# Fitting a minibinder to a phytoplasma holo-[acyl-carrier-protein] synthase

The surface covered by this binder is mostly a stretch of β-strands, where hydrophobic side chains lie among serine and threonine, with lysines on a helix to one side. It belongs to holo-[acyl-carrier-protein] synthase from Onion yellows phytoplasma.

Target sequence: MENIGIDLVEIKKIKKIGKDILAARILSSEEHQIYQIIQNPQSQLTFLAGRWASKEALFKAFQTPQKIDPTCQNYCNWSILNDKKGAPYVKNNTCTTFFNPILISITHTDNYALALVIVKKLPQSTS

Starting minibinder, 84 residues: NDDDAEEKRLAEIIADMRAKVVSKVEGYTEFLSLKLKMEEKDGDDYLYITLKMKNDDGDKITAYVEVNLDDGDAEIEIEEDDDN

Modelled complex:
């Protein structure tokens, strides 16, 4: 079962880095637009923690870099967005060569966020 | 410092839980759904994971995972779906 990634991010680690510094390092343009309109500072921290945990889990679920276009490994090229029901989904803005369906779930407390990512194994053309 | 130690402790708990889950669901390769929930009970933080999976023969299971993030105890229950 090599297609599962899990990661936990402590919110106090984000406070130590600086939330705007972390946002610049990890958020896509689409995610920046969402981050910028969040008014509550704690909600900004949980948003960042969720997105960071999601992207760490995502890269663990992809397993090896040689199976993935190197641009797929940049945090800012991935957007974790919410559908109409509020469920998270994953979008890549630049990588088109590998695109298995991805399942994601995110949860958080006041202290940390956790994400679980599954890259589904499907019969896919690699050409 | 102590903050870095807590982060490493939590990462180890999560890594151990992941290894147990992977071992328990071996043979089920298709994920149908997943859900995460964290909540506090009696001062401890708990993580709940629900996974619904299918094997190549179409048999379905649901895995229920409960982890106490303060002491690292993890429980995994496998329920076979009877909808055949």
């Amino acid at each position: 079962m090599e297609n599962i990634g899990i990661d936990l991010v402590e919110i106090k680690k984000i406070k130590k880095i600086g939330k705007d510094i972390l946002a610049a390092r990890i958020l896509s343009s689409e995610e920046h637009q969402i981050y910028q309109i969040i008014q509550n500072p704690q909600s900004q921290l949980t948003f960042l923690a969720g997105r960071w945990a999601s992207k760490e889990a995502l890269f663990k679920a992809f397993q090896t870099p040689q199976k993935i276009d190197p641009t797929c490994q940049n945090y800012c090229n991935w957007s974790i967005l919410n559908d109409k029901k509020g469920a998270p989904y994953v979008k890549n803005n630049t990588c088109t060569t590998f695109f298995n369906p991805i399942l994601i779930s995110i949860t958080h407390t006041d202290n940390y966020a956790l994400a679980l990512v599954i890259v589904k194994k499907l019969p896919q053309s690699t050409s | 410092n102590d903050d870095d130690a807590e982060e490493k402790r939590l990462a180890e708990i999560i890594a151990d839980m992941r290894a147990k889950v992977v071992s328990k669901v071996e043979g089920y390769t298709e994920f149908l759904s997943l859900k995460l929930k964290m909540e506090e009970k009696d001062g401890d933080d708990y993580l709940y994971i629900t996974l619904k999976m299918k094997n190549d023969d179409g048999d379905k299971i649901t895995a229920y995972v409960e982890v106490n993030l303060d002491d690292g105890d993890a429980e995994i229950e496998i329920e076979e779906d009877d909808d055949n």

All structures and binding effects here are computed, not measured. Each variant is made from, and compared with, the best design so far, called the parent.

## 1. p.Thr29Asp

Binder Thr29, in the first strand, has no steady contact with the target. What does a negatively charged aspartate do here?

Prediction: Computed binding stays about the same, and the parent is kept. Asp29 only grazes target Lys121, while binder Met53 loses contact with target Met1.

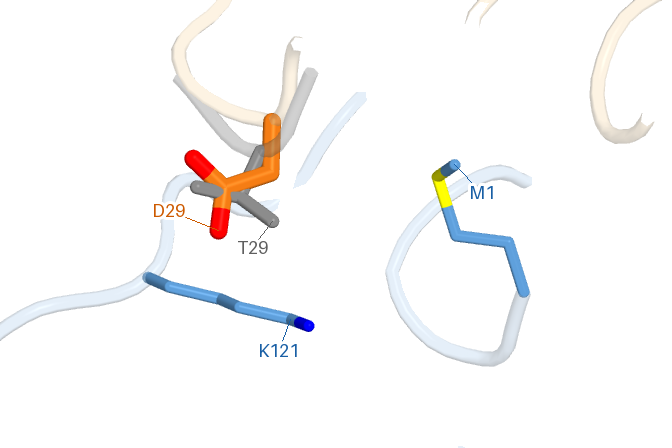
The p.Thr29Asp change near target Met1 and Lys121, with the old side chain gray, the new one orange and target residues blue. These views use one predicted model apiece and draw its polar contacts as dashes; the discussion ignores those that don't recur across predictions.

## 2. p.Leu10Ile

In the binder's first helix, Leu10 rests against target Leu8, Glu10 and Tyr112. Does switching to its isomer matter?

Prediction: Computed binding goes up, and this variant becomes the parent. Ile10 keeps only target Leu8, while binder Leu34 gains target Ile104. A subtle reseating of the binder may be responsible.

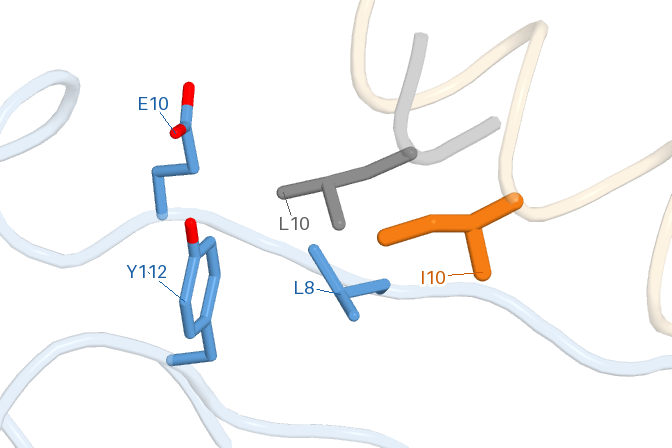
The p.Leu10Ile change beside target Leu8, Glu10 and Tyr112.

## 3. p.Arg18Tyr

Further along that helix, Arg18 just brushes target Ile4. How does an aromatic ring fare?

Prediction: The variant underperforms in silico and is dropped. Tyr18 lies against target Ile4, and binder Asp45 gains a hydrogen bond to target Tyr112, so the contacts do not explain the decline.

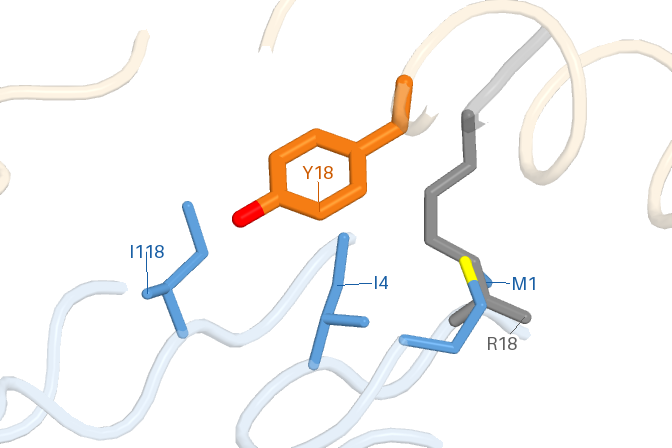
The p.Arg18Tyr change with target Met1, Ile4 and Ile118.

## 4. p.Phe31Leu

Binder Phe31, in the first strand, touches target Ile118 and makes a backbone hydrogen bond to target Lys120. What follows when leucine replaces it?

Prediction: Predicted binding is weaker, so Phe31 stays. Leu31 keeps both contacts, reaches target Leu103 and adds a backbone hydrogen bond to target Glu2. Even so, the broad ring may cover this hydrophobic patch better.

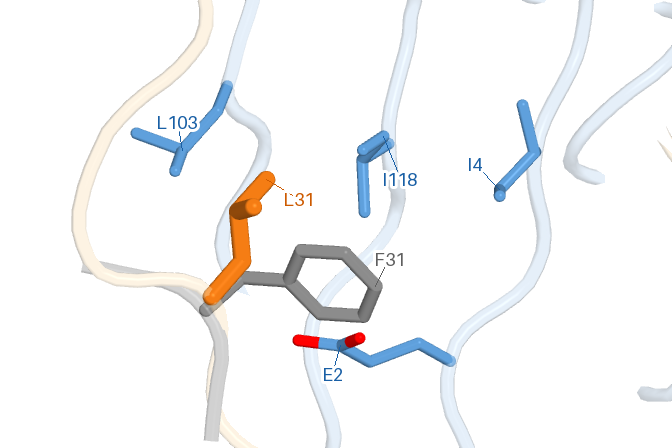
The p.Phe31Leu change among target Glu2, Ile4, Leu103 and Ile118.

## 5. p.Met38His

Met38, in the same binder strand, makes a backbone hydrogen bond to target Thr107 and nestles among Thr107, His108, Thr109, Tyr112 and Leu114. Does histidine suit this site?

Prediction: The variant is far less likely to bind, by the model, and is discarded. No reliable bound arrangement emerges. A rigid, polar ring probably cannot follow the contours that flexible methionine fills.

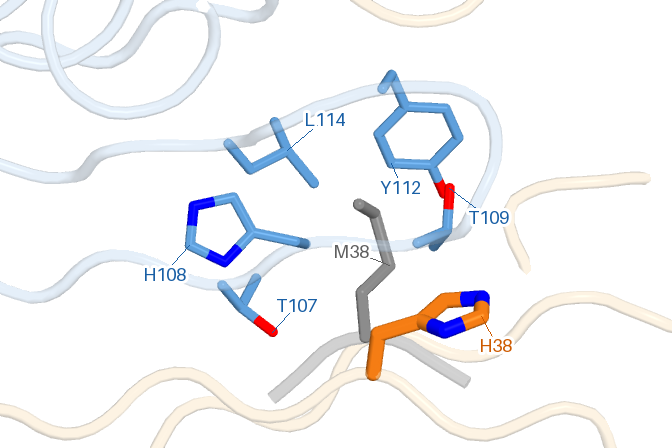
The p.Met38His change amid target Thr107, His108, Thr109, Tyr112 and Leu114.

## 6. p.Glu7Ser/p.Phe31Leu

Binder Glu7, in the first helix, forms a salt bridge with target Lys13, while binder Phe31 meets target Ile118 and Lys120. What do serine and leucine do together?

Prediction: Computed binding goes down sharply, and neither change is kept. The binder cannot be placed with confidence. Since p.Phe31Leu alone costs less, losing the salt bridge plausibly adds to the damage.

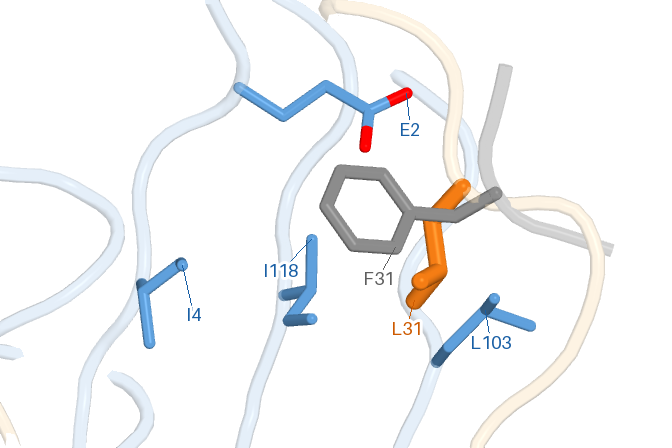
The p.Phe31Leu change in this pair, with target Glu2, Ile4, Leu103 and Ile118.

## 7. p.Asp3Leu/p.Ile14Leu

On the binder's first helix, Asp3 pairs with target Lys12 but sits near the like charge of target Glu10, and Ile14 touches target Ile6. How do two leucines compare?

Prediction: The pair is predicted to boost binding and joins the parent. Leu3 has no steady partner, whereas Leu14 spans target Ile6 and Leu114. Reduced repulsion, wider packing or both could help, as neither change is tested alone.

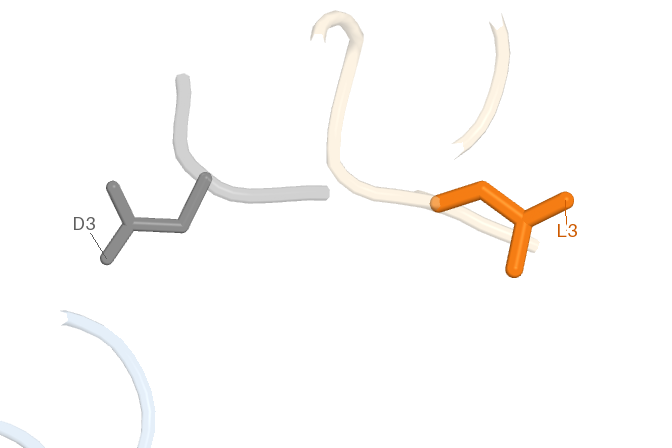
The p.Asp3Leu change, with the old binder laid onto the new pose and no target residue near enough to draw.

## 8. p.Arg18Tyr/p.Leu36Asn

Binder Arg18 now leans on target Ile4. Leu36, in the binder's first strand, makes a backbone hydrogen bond to target Ser105 and covers Ser105, Thr107, Ala115 and Leu116. What comes of changing both?

Prediction: Predicted binding is much weaker, and the parent stands. Tyr18 touches target Met1 and Ile4. Asn36 adds hydrogen bonds to target Ser105 but loses Ala115 and Leu116. Those bonds may not repay the lost hydrophobic contact, though p.Arg18Tyr, unfavorable earlier, may share the blame.

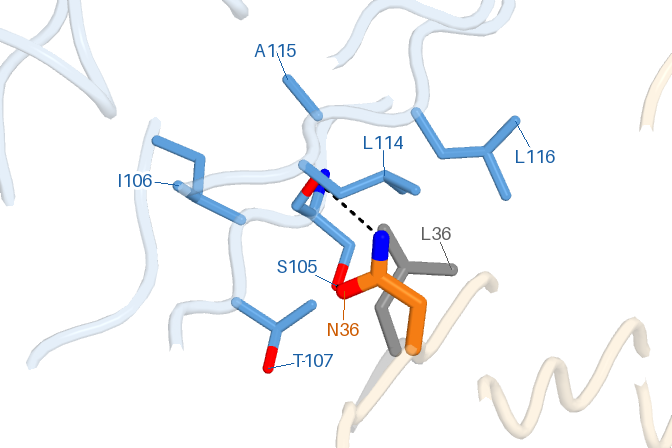
The p.Leu36Asn change near target Ser105, Thr107, Ala115 and Leu116.

## 9. p.Leu36Phe

Binder Leu36 lies over target Ser105, Thr107, Ala115 and Leu116. What about a larger hydrophobic side chain?

Prediction: This variant badly underperforms in silico and is set aside. It yields no dependable complex, perhaps because the ring is too bulky to fit where the strands meet.

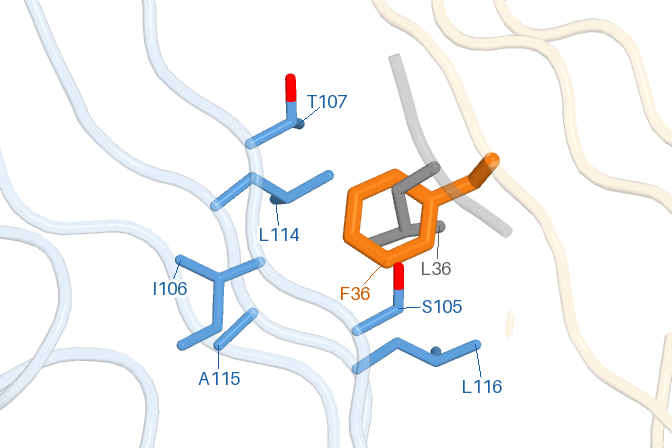
The p.Leu36Phe change over target Ser105, Thr107, Ala115 and Leu116.

## 10. p.Glu7Gln

Binder Glu7 forms a salt bridge with target Lys13. It also touches target Glu10 and hydrogen-bonds to its backbone, despite their like charges. Does a neutral amide help or hurt?

Prediction: Computed binding goes down steeply, so Glu7 remains. Gln7 still touches target Glu10 and bonds to the backbone of Leu8, but the salt bridge disappears, and binder Glu6 lets go of target Glu10 and Tyr112. The attraction to Lys13 apparently outweighs the nearby repulsion.

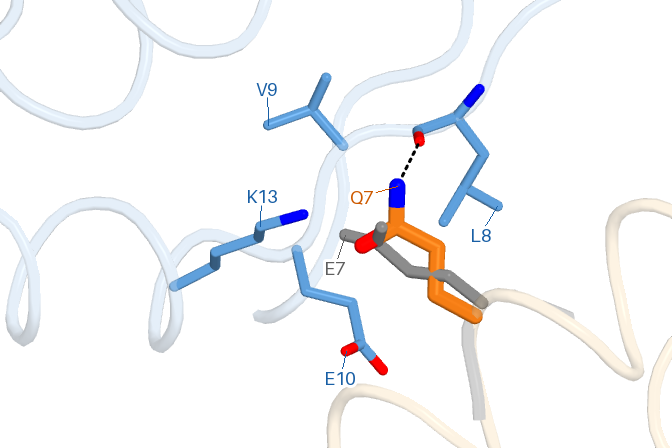
The p.Glu7Gln change with target Leu8, Val9, Glu10 and Lys13.

## 11. p.Ile10Thr

Binder Ile10 now contacts target Leu8 and Tyr112. How does threonine, also β-branched but smaller and polar, perform?

Prediction: The change is predicted to diminish binding greatly and is dropped. Thr10 retains only target Leu8, and binder Glu7 and Met38 also lose contacts. Hydrophobic bulk here probably helps seat the surrounding interface.

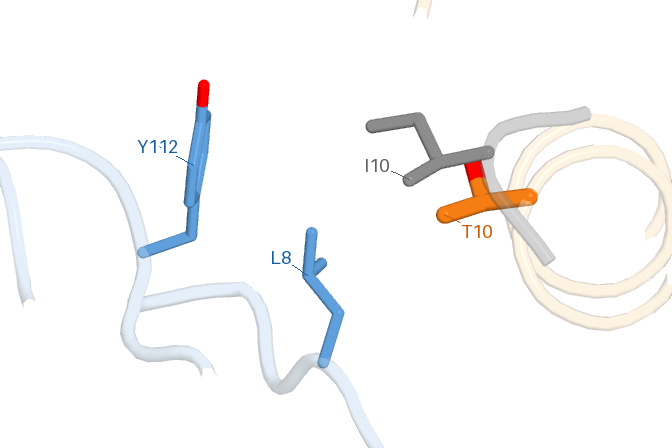
The p.Ile10Thr change beside target Leu8 and Tyr112.

## 12. p.Met38Arg

Binder Met38 sits among target Thr107 to Thr109 and Tyr112 to Leu114. Arginine is also long and flexible, so what does it do here?

Prediction: By the model, the variant is much less likely to bind, and Met38 stays. No convincing placement is found. Together with the histidine result, this suggests the site favors a nonpolar occupant.

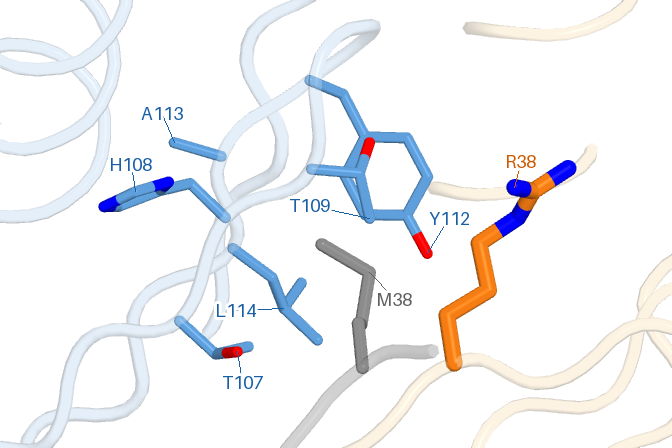
The p.Met38Arg change amid target Thr107 to Thr109 and Tyr112 to Leu114.

## 13. p.Leu47Gln

Leu47, in the binder's second strand, touches target Leu114. What is the effect of glutamine?

Prediction: Predicted binding is far weaker, leaving the parent in place. The binder's position becomes uncertain. A polar amide may disturb the packing around target Leu114, or the binder's own core.

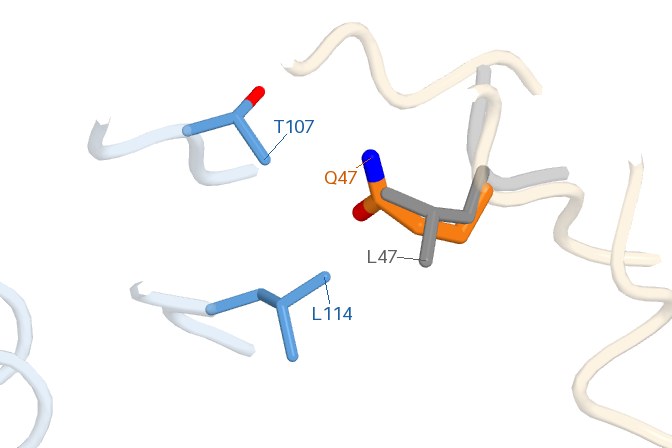
The p.Leu47Gln change near target Thr107 and Leu114.

## 14. p.Leu34Ile

Leu34, in the binder's first strand, rests on target Ile104, Ser105 and Leu116. What happens when its branch moves closer to the backbone?

Prediction: The variant outperforms the parent in silico and replaces it. Ile34 keeps those partners and adds target Leu103 and Ile118. Binder Leu3 gains target Lys12, and binder Leu36 gains target Leu114. Isoleucine's preference for strands and its wider coverage here probably both help.

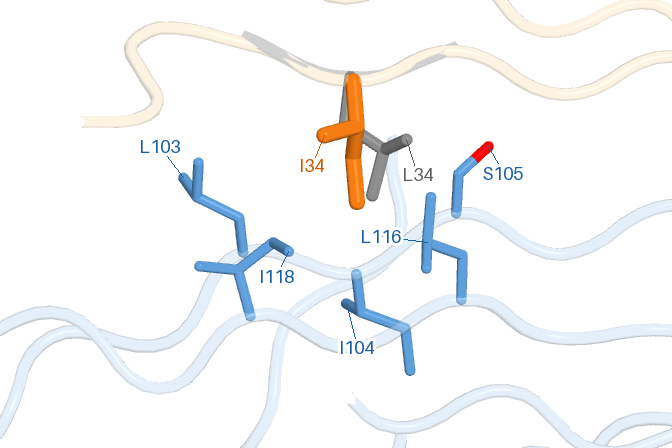
The p.Leu34Ile change over target Leu103, Ile104, Ser105, Leu116 and Ile118.

## 15. p.Glu30Tyr

Binder Glu30, in the first strand, makes a salt bridge with target Lys120. How does tyrosine compare?

Prediction: Computed binding holds about level, and the change is not adopted. Tyr30 lies against target Glu2, possibly offsetting the lost bridge, while binder Arg18 slips off target Ile4.

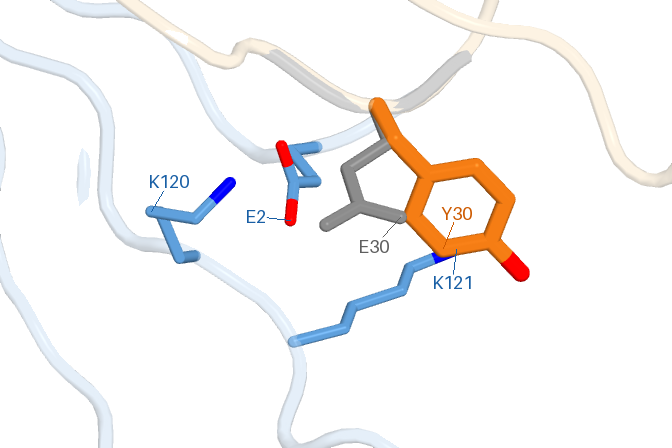
The p.Glu30Tyr change with target Glu2, Lys120 and Lys121.

## 16. p.Arg18Leu

In the parent, binder Arg18 touches target Ile4. What does a purely hydrophobic side chain bring?

Prediction: Computed binding goes down, so Arg18 is retained. Leu18 reaches target Ile4 and Ile6, yet, as with tyrosine, added packing does not pay. The contacts leave this unexplained.

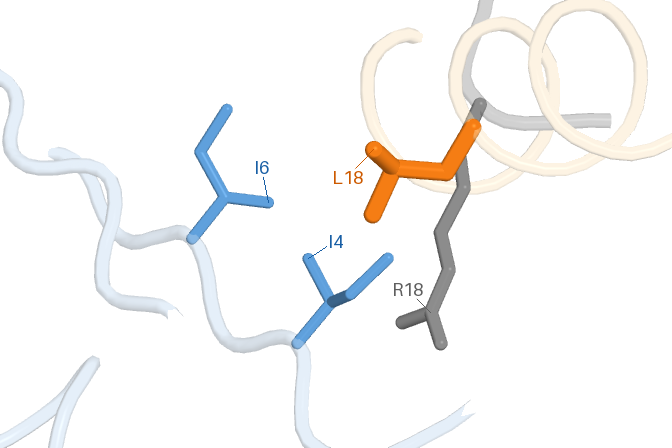
The p.Arg18Leu change beside target Ile4 and Ile6.

## 17. p.Lys35Tyr

Lys35, in the binder's first strand, makes only glancing contact with target Ser105. Does tyrosine make a difference?

Prediction: Predicted binding is essentially unchanged, and the parent is kept. Tyr35 likewise only skims target Ser105, suggesting that this side chain contributes little to the interface.

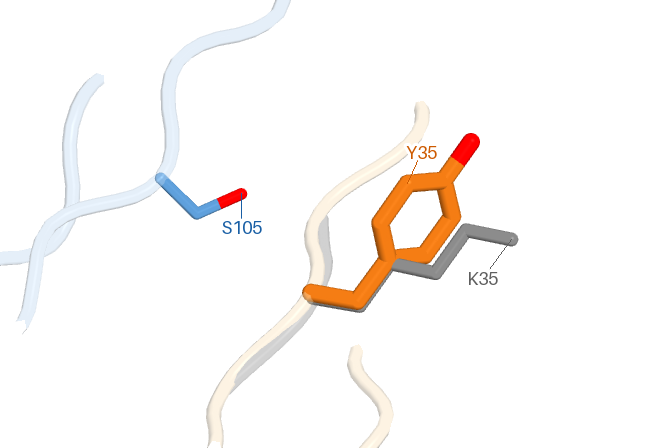
The p.Lys35Tyr change near target Ser105.

## What this target wants from a binder

The best design is variant 14, which carries p.Asp3Leu/p.Leu10Ile/p.Ile14Leu/p.Leu34Ile. Its predicted binding is far stronger than the starting design's, and its interface is modelled with confidence.

Final sequence: NDLDAEEKRIAEILADMRAKVVSKVEGYTEFLSIKLKMEEKDGDDYLYITLKMKNDDGDKITAYVEVNLDDGDAEIEIEEDDDN

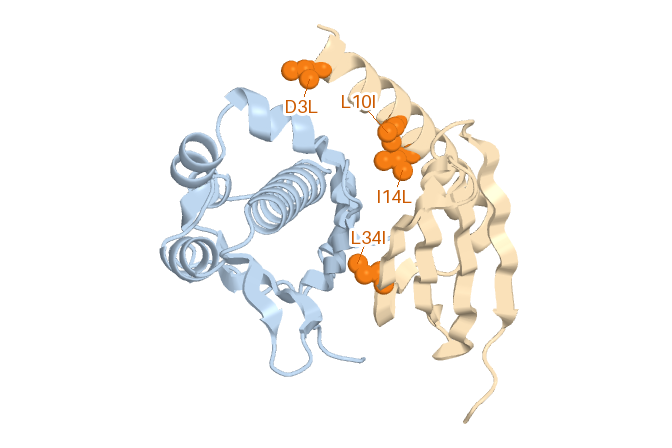
The final complex, with the target pale blue, the binder pale orange and side chains that differ from the start as orange spheres.

The predictions favor a binder strand that makes backbone hydrogen bonds to target Ser105 and Thr107 and presents closely fitted hydrophobic side chains: phenylalanine at 31, isoleucine at 34, leucine at 36 and methionine at 38. Binder Ile10, Leu14 and Leu47 extend that cover over target Ile6, Leu8, Tyr112 and Leu114. Among the binder's charged residues, the predictions favor Glu7 opposite target Lys13, and Arg18 over tyrosine or leucine, while positions 30 and 35 tolerate tyrosine.

They disfavor polar side chains at binder positions 10, 38 and 47, and probably at 36, where a bulky ring also fares poorly. Removing the charge at 7 or the ring at 31 lowers computed binding too, and added contacts alone do not promise a predicted gain.